# Reading a nanobody interface with a bacterial ABC transporter-like protein

Our target is a bacterial ABC transporter-like protein.

Target sequence: MMLLRGEELSKSYVIGDQRIHAVHTVSVDIVPGEFVAVIGHSGSGKSTLLSMLGGLTRPTSGTVYFENESLWGQRDSRRSLMRNERIGFVFQFSSLIPTLTALDNVVLPRMFGRERVSADVYSQAEALLDTVGLTEKIHCYPSELSGGQQRRVAIARSLINRPKLLFADEPTGDLDEQTEAEVMDLLLQTLNQDGTALLMVTHNNALAERADRVLKMKDGRLL

Starting nanobody, numbered sequentially along the chain: QVQLVESGGGMVQPGGSLRLSCAASGFTISDNEMSWVRRAPGKGPEWVSTIYWSDGSTSYAESVEGRFTISRDNAKNTLYLQMNSLKPEDTALYYCAKLGFLSPSGLQDYWGQGTQVTVSS

Structure prediction before any mutation:
């Protein structure tokens, strides 16, 4: 029924002697295969909300359920495993390991909690890199790739574990308009092929209009 | 500026020990899940160990369990990997990592440059 449910999520930080209320009692749900966009200005709480929903940042209050299992009610090691196996992430900034090839970067998430990555996983990673249009670049290092190409590697990496839900934080924010369109078309096509749900935070209204639902966030609240 | 800098690598004989360090700046290491990853010559990357944020629990790859210990010093904002009973197959470039760090500007991943460990007679 629901893939993910965030219930009355709040997050506060202390920076110096000041308390910052990043998110104020936000509830959100995602059904399987759904594309949800969250829009708002910088500082609206979008990335904080995404990180709580994705199991990266503990809420001050509230809870998250993934497939009816409490994400934050688990020990850290169990939550890390659930996150790694079921959830993918595409971050705004390049997260590629500069001393690993594109291929090695893509296999990286499969190795967590495991001793070795099988030859079958390398074949899967090659197929993902082919899907994102990088067949001739699989042995290239990040320094040999354009920003758009690095982003495509990050997309392939986020899908190696065949997640049910992908979180994307400004996935094309540093790309020119044409490259952005190409990367977004590719991402959405790839996710649709596997029935993968997407939650994307962005300030780009044109990208958000492609979503099944658009949620607006201001001053830590959903409007 | 966020940075991870690994150190402590070197050459050792089989059965020897090394302690790797990863100095973090620009974020608080104790608020984050931190990992060690390695890459041996001619091989793909291999997960080594993770230390978890709130309960301080740790996990290890089977190949290193009982020999390696991950830890952190919150006052120095530094992650450690104590490596004992080293074997030639532990020869690799070792990286520390933080995935999905939440900063005021958004979510990011951080990796160090790596430190080389060579185990040979």
């Amino acid at each position: 029924m629901m893939l993910l449910r965030g219930e009355e999520l709040s997050k506060s930080y202390v920076i110096g002697d000041q308390r910052i209320h990043a998110v104020h009692t936000v509830s959100v749900d995602i059904v399987p295969g759904e594309f949800v966009a969250v829009i708002g200005h910088s500082g609206s709480g979008k990335s904080t909300l995404l990180s709580m929903l994705g199991g990266l940042t503990r809420p001050t209050s509230g809870t998250v359920y993934f497939e009816n299992e409490s994400l934050w009610g688990q020990r850290d090691s169990r939550r890390s495993l659930m996150r790694n196996e079921r959830i993918g992430f595409v971050f705004q900034f390049s997260s590629l390991i500069p001393t690993l090839t594109a291929l090695d970067n893509v296999v990286l998430p499969r190795m967590f909690g495991r001793e070795r990555v099988s030859a079958d996983v390398y074949s899967q990673a090659e197929a993902l890199l082919d899907t994102v249009g990088l067949t001739e670049k699989i042995h290239c290092y990040p320094s040999e790739l354009s920003g758009g190409q690095q982003r495509r590697v990050a997309i392939a990496r986020s899908l190696i574990n065949r997640p049910k839900l992908l979180f994307a934080d400004e996935p094309t924010g540093d790309l020119d308009e044409q490259t952005e369109a190409e990367v977004m078309d590719l991402l959405l096509q790839t996710l649709n092929q596997d029935g993968t749900a997407l939650l994307m935070v962005t300030h780009n209204n044109a990208l958000a209009e492609r979503a099944d639902r658009v949620l607006k966030m201001k001053d830590g609240r959903l409007l | 500026q966020v940075q991870l800098v690994e150190s402590g690598g070197g050459m050792v004989q089989p059965g020897g020990s090394l302690r790797l360090s990863c100095a973090a700046s620009g974020f608080t290491i104790s608020d984050n899940e931190m990992s060690w990853v390695r890459r041996a010559p001619g091989k793909g990357p291999e997960w080594v160990s993770t230390i978890y944020w709130s309960d301080g629990s740790t996990s290890y790859a089977e190949s290193v369990e009982g020999r390696f210990t991950i830890s952190r010093d919150n006052a120095k904002n530094t992650l450690y990997l104590q490596m004992n009973s080293l074997k030639p197959e532990d020869t690799a470039l070792y990286y520390c990592a933080k995935l999905g760090f939440l900063s005021p500007s958004g979510l990011q991943d951080y990796w160090g440059q790596g430190t080389q460990v060579t185990v040979s007679s």

Every structure here is predicted, and every effect comes from a computed assessment of the interface rather than a measurement.

## CDR1, CDR2 and the target helix around Asp76

We begin in the nanobody's CDR2 with Trp53→Phe, which is predicted to be beneficial. The tryptophan rests against target Arg58. Phenylalanine gives up that contact but keeps the backbone hydrogen bond to target Asp76. Elsewhere, binder Arg39 gains a salt bridge to target Asp104, while binder Asp55 loses one to target Arg75. The smaller ring may let the nanobody settle differently, though no single contact explains the gain. This mutant becomes the parent sequence, on which we build.

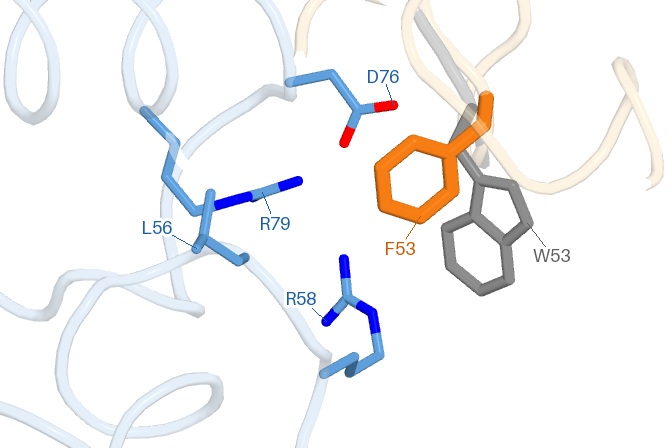
Trp53→Phe near target Leu56, Arg58, Asp76 and Arg79, with the old side chain gray, the new one orange and target residues blue. In every panel, a dashed line is a polar contact in that particular model; the text follows the consensus of the predictions, so the two can differ.

Now consider Glu33→Tyr in CDR1. The modelled interface deteriorates sharply. Glutamate forms a hydrogen bond with target Ser80 and a salt bridge with target Arg83, and a bulky, neutral tyrosine cannot supply that charge pairing. This is a plausible cause, but the mutant cannot be placed reliably on the target, so its contacts are unknown. We keep Glu33.

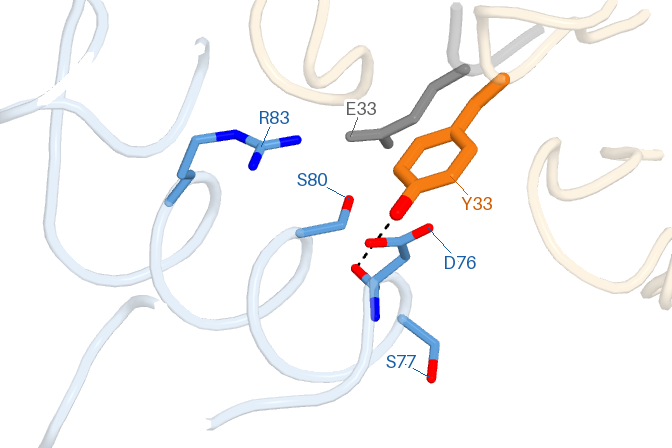
Glu33→Tyr with target Asp76, Ser77, Ser80 and Arg83.

Back in CDR2, Ser54→Glu is predicted to be neutral. Serine hydrogen bonds to target Arg58 and Asp76. Glutamate makes salt bridges with target Arg58 and Arg79, but also brings its negative charge close to that same aspartate. Attraction and repulsion may roughly cancel, and serine stays.

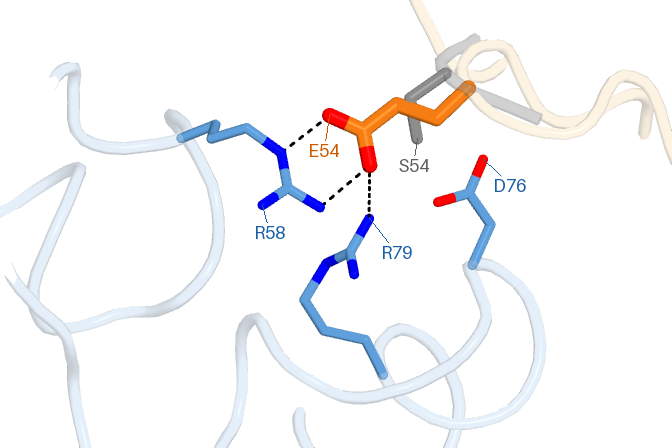
Ser54→Glu among target Arg58, Asp76 and Arg79.

## Between CDR3 and CDR2

What about Pro104→Glu, in CDR3? It is computed to be favorable. Neither residue has a lasting contact with the target, so the contacts do not explain this result. Removing proline's backbone constraint or adding a charge could act indirectly, but that is conjecture. Glu104 joins Phe53 in the parent sequence.

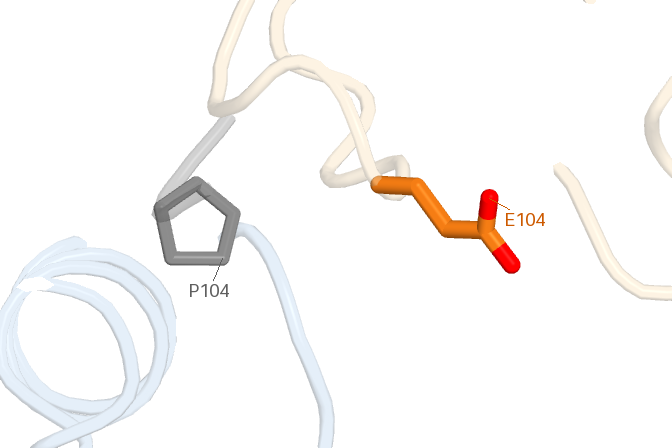
Pro104→Glu, with the old binder laid onto the new pose and no target residue near enough to draw.

The next mutant spans both loops with Tyr52→Val/Leu99→Phe, and is predicted to weaken binding greatly. Binder Tyr52 lies against target Asp76 and Ser77, whereas the shorter valine reaches only the aspartate. At binder position 99, phenylalanine keeps leucine's contact with target Phe112 and adds target Leu108. Meanwhile, binder Phe53 loses its backbone hydrogen bond. A loosened CDR2 or crowding around the new ring could be responsible, and we cannot separate them. Neither replacement is kept.

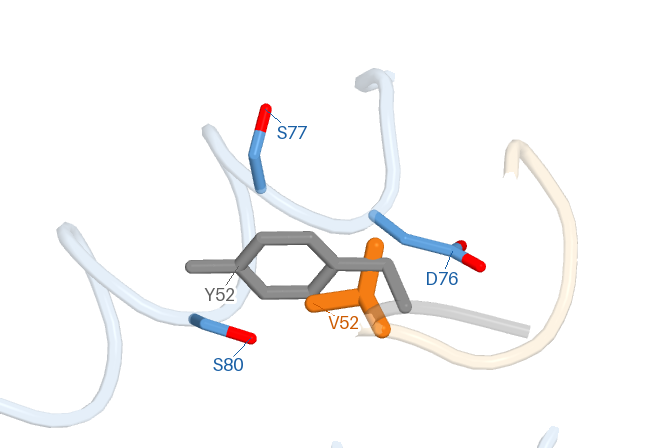
Tyr52→Val beside target Asp76, Ser77 and Ser80.

With Phe53→Trp/Asp55→Glu, the modelled interface is essentially unchanged. The restored tryptophan touches target Arg58 again. Binder Asp55 sits near the like charge of target Asp76, while glutamate has no persistent partner. Relief of that repulsion might offset the return to tryptophan, but we never see Glu55 alone. The parent sequence stands.

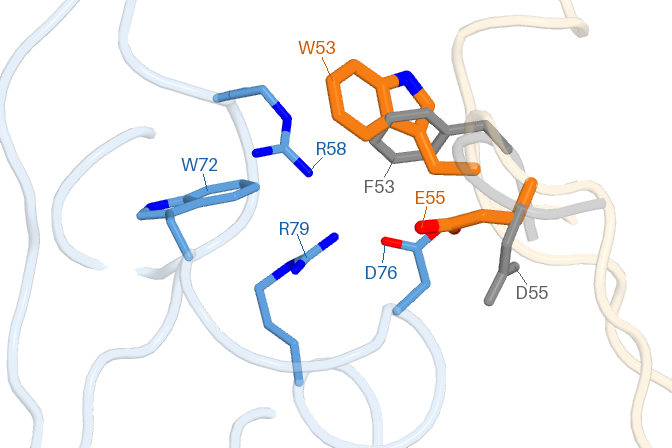
Phe53→Trp/Asp55→Glu with target Arg58, Trp72, Asp76 and Arg79.

## CDR3 and the target surface around Ser51 and Phe91

Further along CDR3, Leu107→His/Gln108→Val is computed to be highly unfavorable. Binder Leu107 nestles against target Ser51, Leu56 and Phe91, and binder Gln108 lies on target Phe93. In the mutant the pose shifts: histidine meets target Phe93, valine meets target Phe91, and binder Leu102 leaves target Ser47 and Thr48. Polar histidine may suit leucine's largely hydrophobic site poorly, although either replacement could drive the change. Both are dropped.

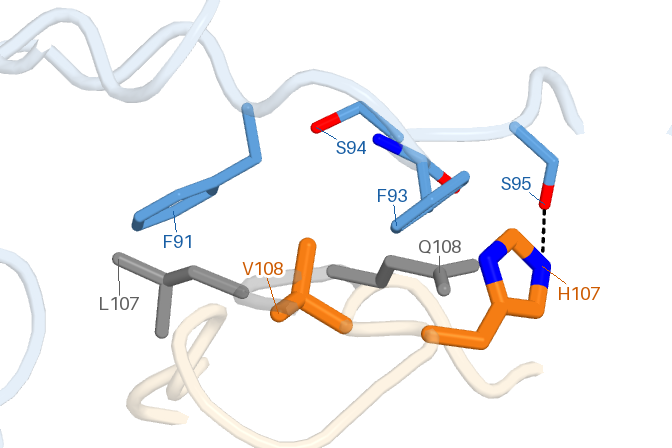
Leu107→His/Gln108→Val near target Phe91, Phe93, Ser94 and Ser95, with the old binder laid onto the new pose.

Next comes Phe53→Asn/Gln108→Trp, predicted to be strongly deleterious. Locally, little seems to change. Asparagine retains the backbone hydrogen bond to target Asp76, and tryptophan still contacts target Phe93. But binder Leu102 again loses target Ser47 and Thr48, and binder Leu107 loses target Leu56. New contacts from binder Asp55 and Phe101 apparently do not compensate. This pair alone cannot tell us which replacement matters, and neither goes forward.

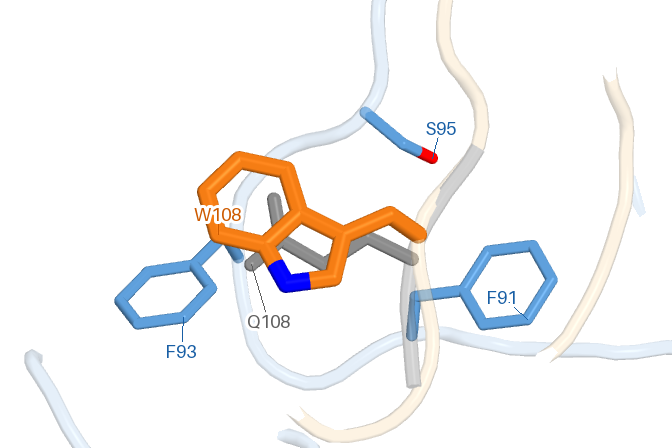
Gln108→Trp in the double mutant, beside target Phe91, Phe93 and Ser95.

Take Gln108→Trp by itself, and the modelled interface again deteriorates severely. This replacement is therefore enough for a large loss, leaving the effect of Asn53 unresolved. Like glutamine, the indole touches target Phe93. However, binder Leu99 trades target Phe112 for Phe91, and binder Leu107 trades target Leu56 for Leu50. The large ring probably displaces the surrounding loop. We retain glutamine.

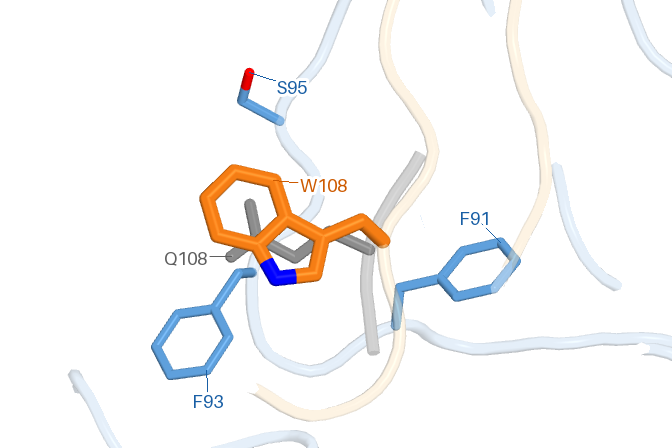
Gln108→Trp alone, with target Phe91, Phe93 and Ser95.

The pair Phe53→His/Gly100→Met is predicted to weaken binding substantially. Binder Gly100 only grazes target Leu56 and Phe91, while methionine presses against both and reaches target Phe89. Yet binder Leu107 loses target Ser51, and His53 hardly meets target Asp76, losing the backbone hydrogen bond. Perhaps the loop needs glycine's small size or flexibility, or perhaps the damage lies in CDR2. The parent sequence is unchanged.

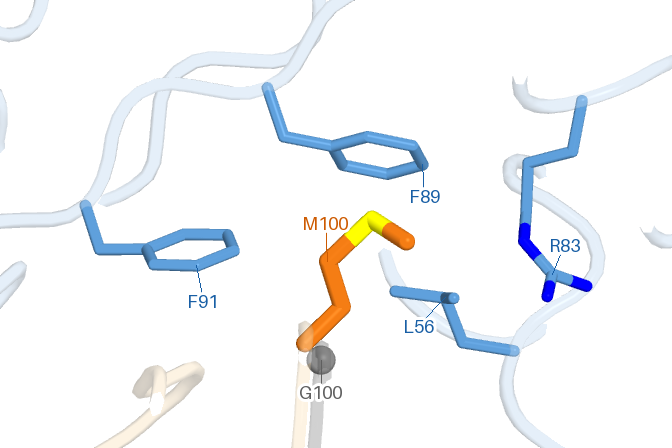
Gly100→Met among target Leu56, Arg83, Phe89 and Phe91.

For Phe101→Leu/Leu107→Ile, the modelled interface improves. Binder position 101 has no stable target contact before or after. Isoleucine at 107 keeps target Ser51 and Phe91, exchanges target Leu56 for Ser47 and Leu50, and makes a backbone hydrogen bond to target Asp169. Binder Leu102 also picks up target Ser51. The visible changes cluster around isoleucine, but that does not establish which replacement helps. Both enter the parent sequence.

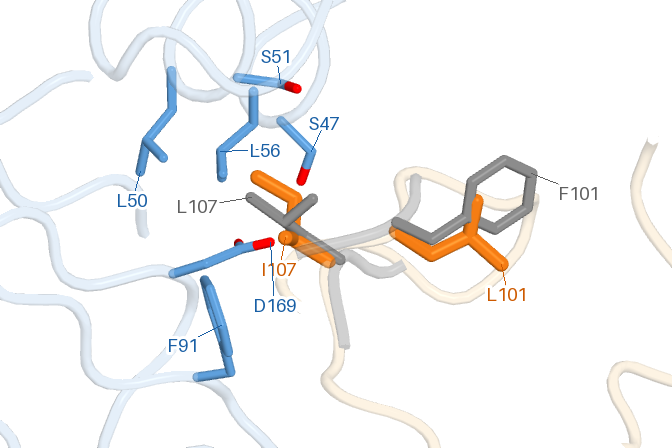
Phe101→Leu/Leu107→Ile with target Ser47, Leu50, Ser51, Leu56, Phe91 and Asp169.

In the same loop, Leu102→Asn is computed to be very unfavorable. Leucine covers target Ser47, Thr48 and Ser51, whereas asparagine holds no consistent contact. You might expect an amide to suit these hydroxyl-bearing residues, but they also present carbon surfaces. Leucine likely fits against those, while asparagine may prefer water. Leucine stays.

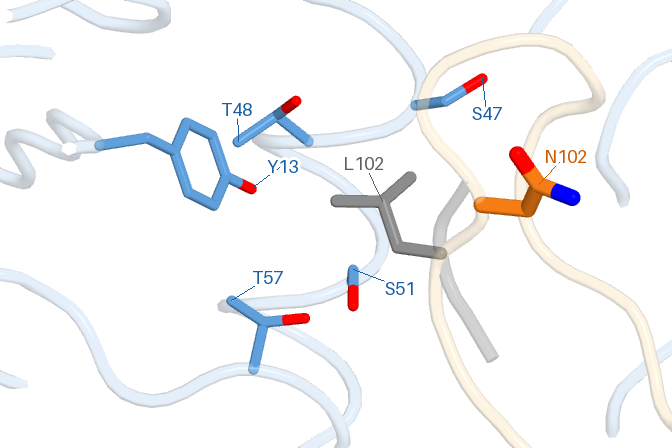
Leu102→Asn near target Tyr13, Ser47, Thr48, Ser51 and Thr57.

The reversion Ile107→Leu is predicted to be neutral. Leucine swaps target Ser47 for Leu56 and preserves the contacts with target Leu50, Ser51, Phe91 and Asp169. Either aliphatic residue seems to serve. Because this mutant still carries Leu101, it suggests that the earlier gain owes more to Phe101→Leu, perhaps through loop shape. The parent sequence keeps Ile107.

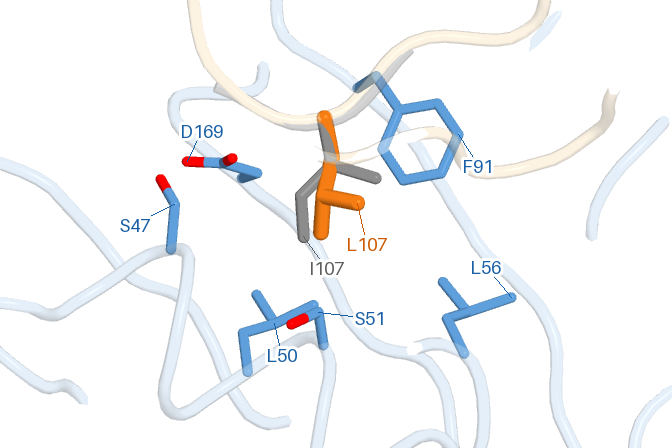
Ile107→Leu among target Ser47, Leu50, Ser51, Leu56, Phe91 and Asp169.

## CDR2 beside target Arg75

In CDR2, Asp55→His leaves predicted binding about the same. In the current parent sequence, the aspartate forms a salt bridge with target Arg75 and a hydrogen bond to the backbone of target Asp76, while lying near that residue's negative charge. Histidine maintains none of these, so it may shed attraction and repulsion in similar measure. Asp55 is retained.

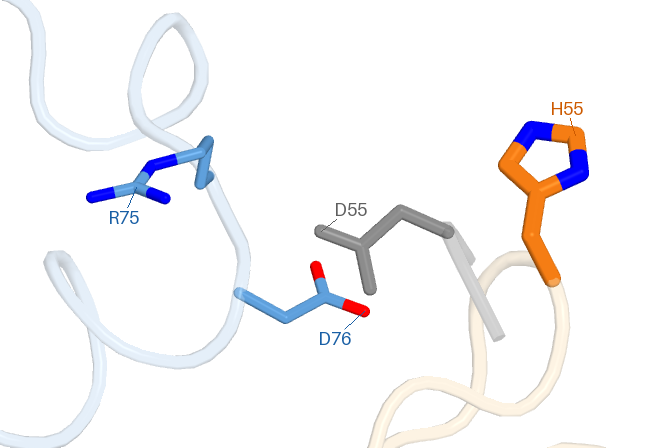
Asp55→His beside target Arg75 and Asp76.

## The whole interface

The best design carries Trp53→Phe/Phe101→Leu/Pro104→Glu/Leu107→Ile. Its interface is confidently modelled and is computed to be far more favorable than the starting one.

Final sequence: QVQLVESGGGMVQPGGSLRLSCAASGFTISDNEMSWVRRAPGKGPEWVSTIYFSDGSTSYAESVEGRFTISRDNAKNTLYLQMNSLKPEDTALYYCAKLGLLSESGIQDYWGQGTQVTVSS

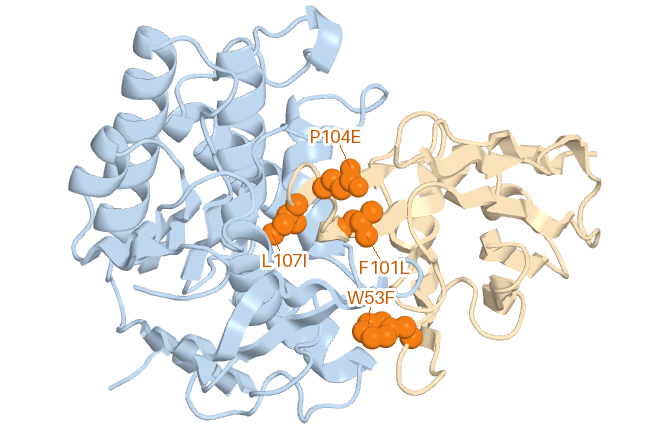
The final complex, with the target pale blue, the binder pale orange and side chains that differ from the start as orange spheres.

So what does this target want? In CDR3, the predictions favor aliphatic side chains: Leu102 against the target helix bearing Ser47 and Ser51, and isoleucine or leucine at 107 against target Phe91. They prefer glutamine to tryptophan at binder position 108. Glu104, and probably Leu101, help without a steady target contact.

The modelled interface also rests on the unaltered framework. Binder Val37, Pro45, Trp47, Tyr95 and Trp111 cover a hydrophobic surface that includes target Ile97, Leu100, Leu108 and Phe112.

On the polar side, the predictions favor binder Glu33 opposite target Arg83, and phenylalanine at binder position 53, whose backbone bonds to target Asp76. Binder positions 54 and 55 tolerate the replacements tried. Binder Tyr52, Leu99 and Gly100 are prudent to keep, though the evidence comes only from paired replacements. Above all, the predictions argue against tyrosine in place of the acid at 33, polar asparagine at 102 and a bulky indole at 108.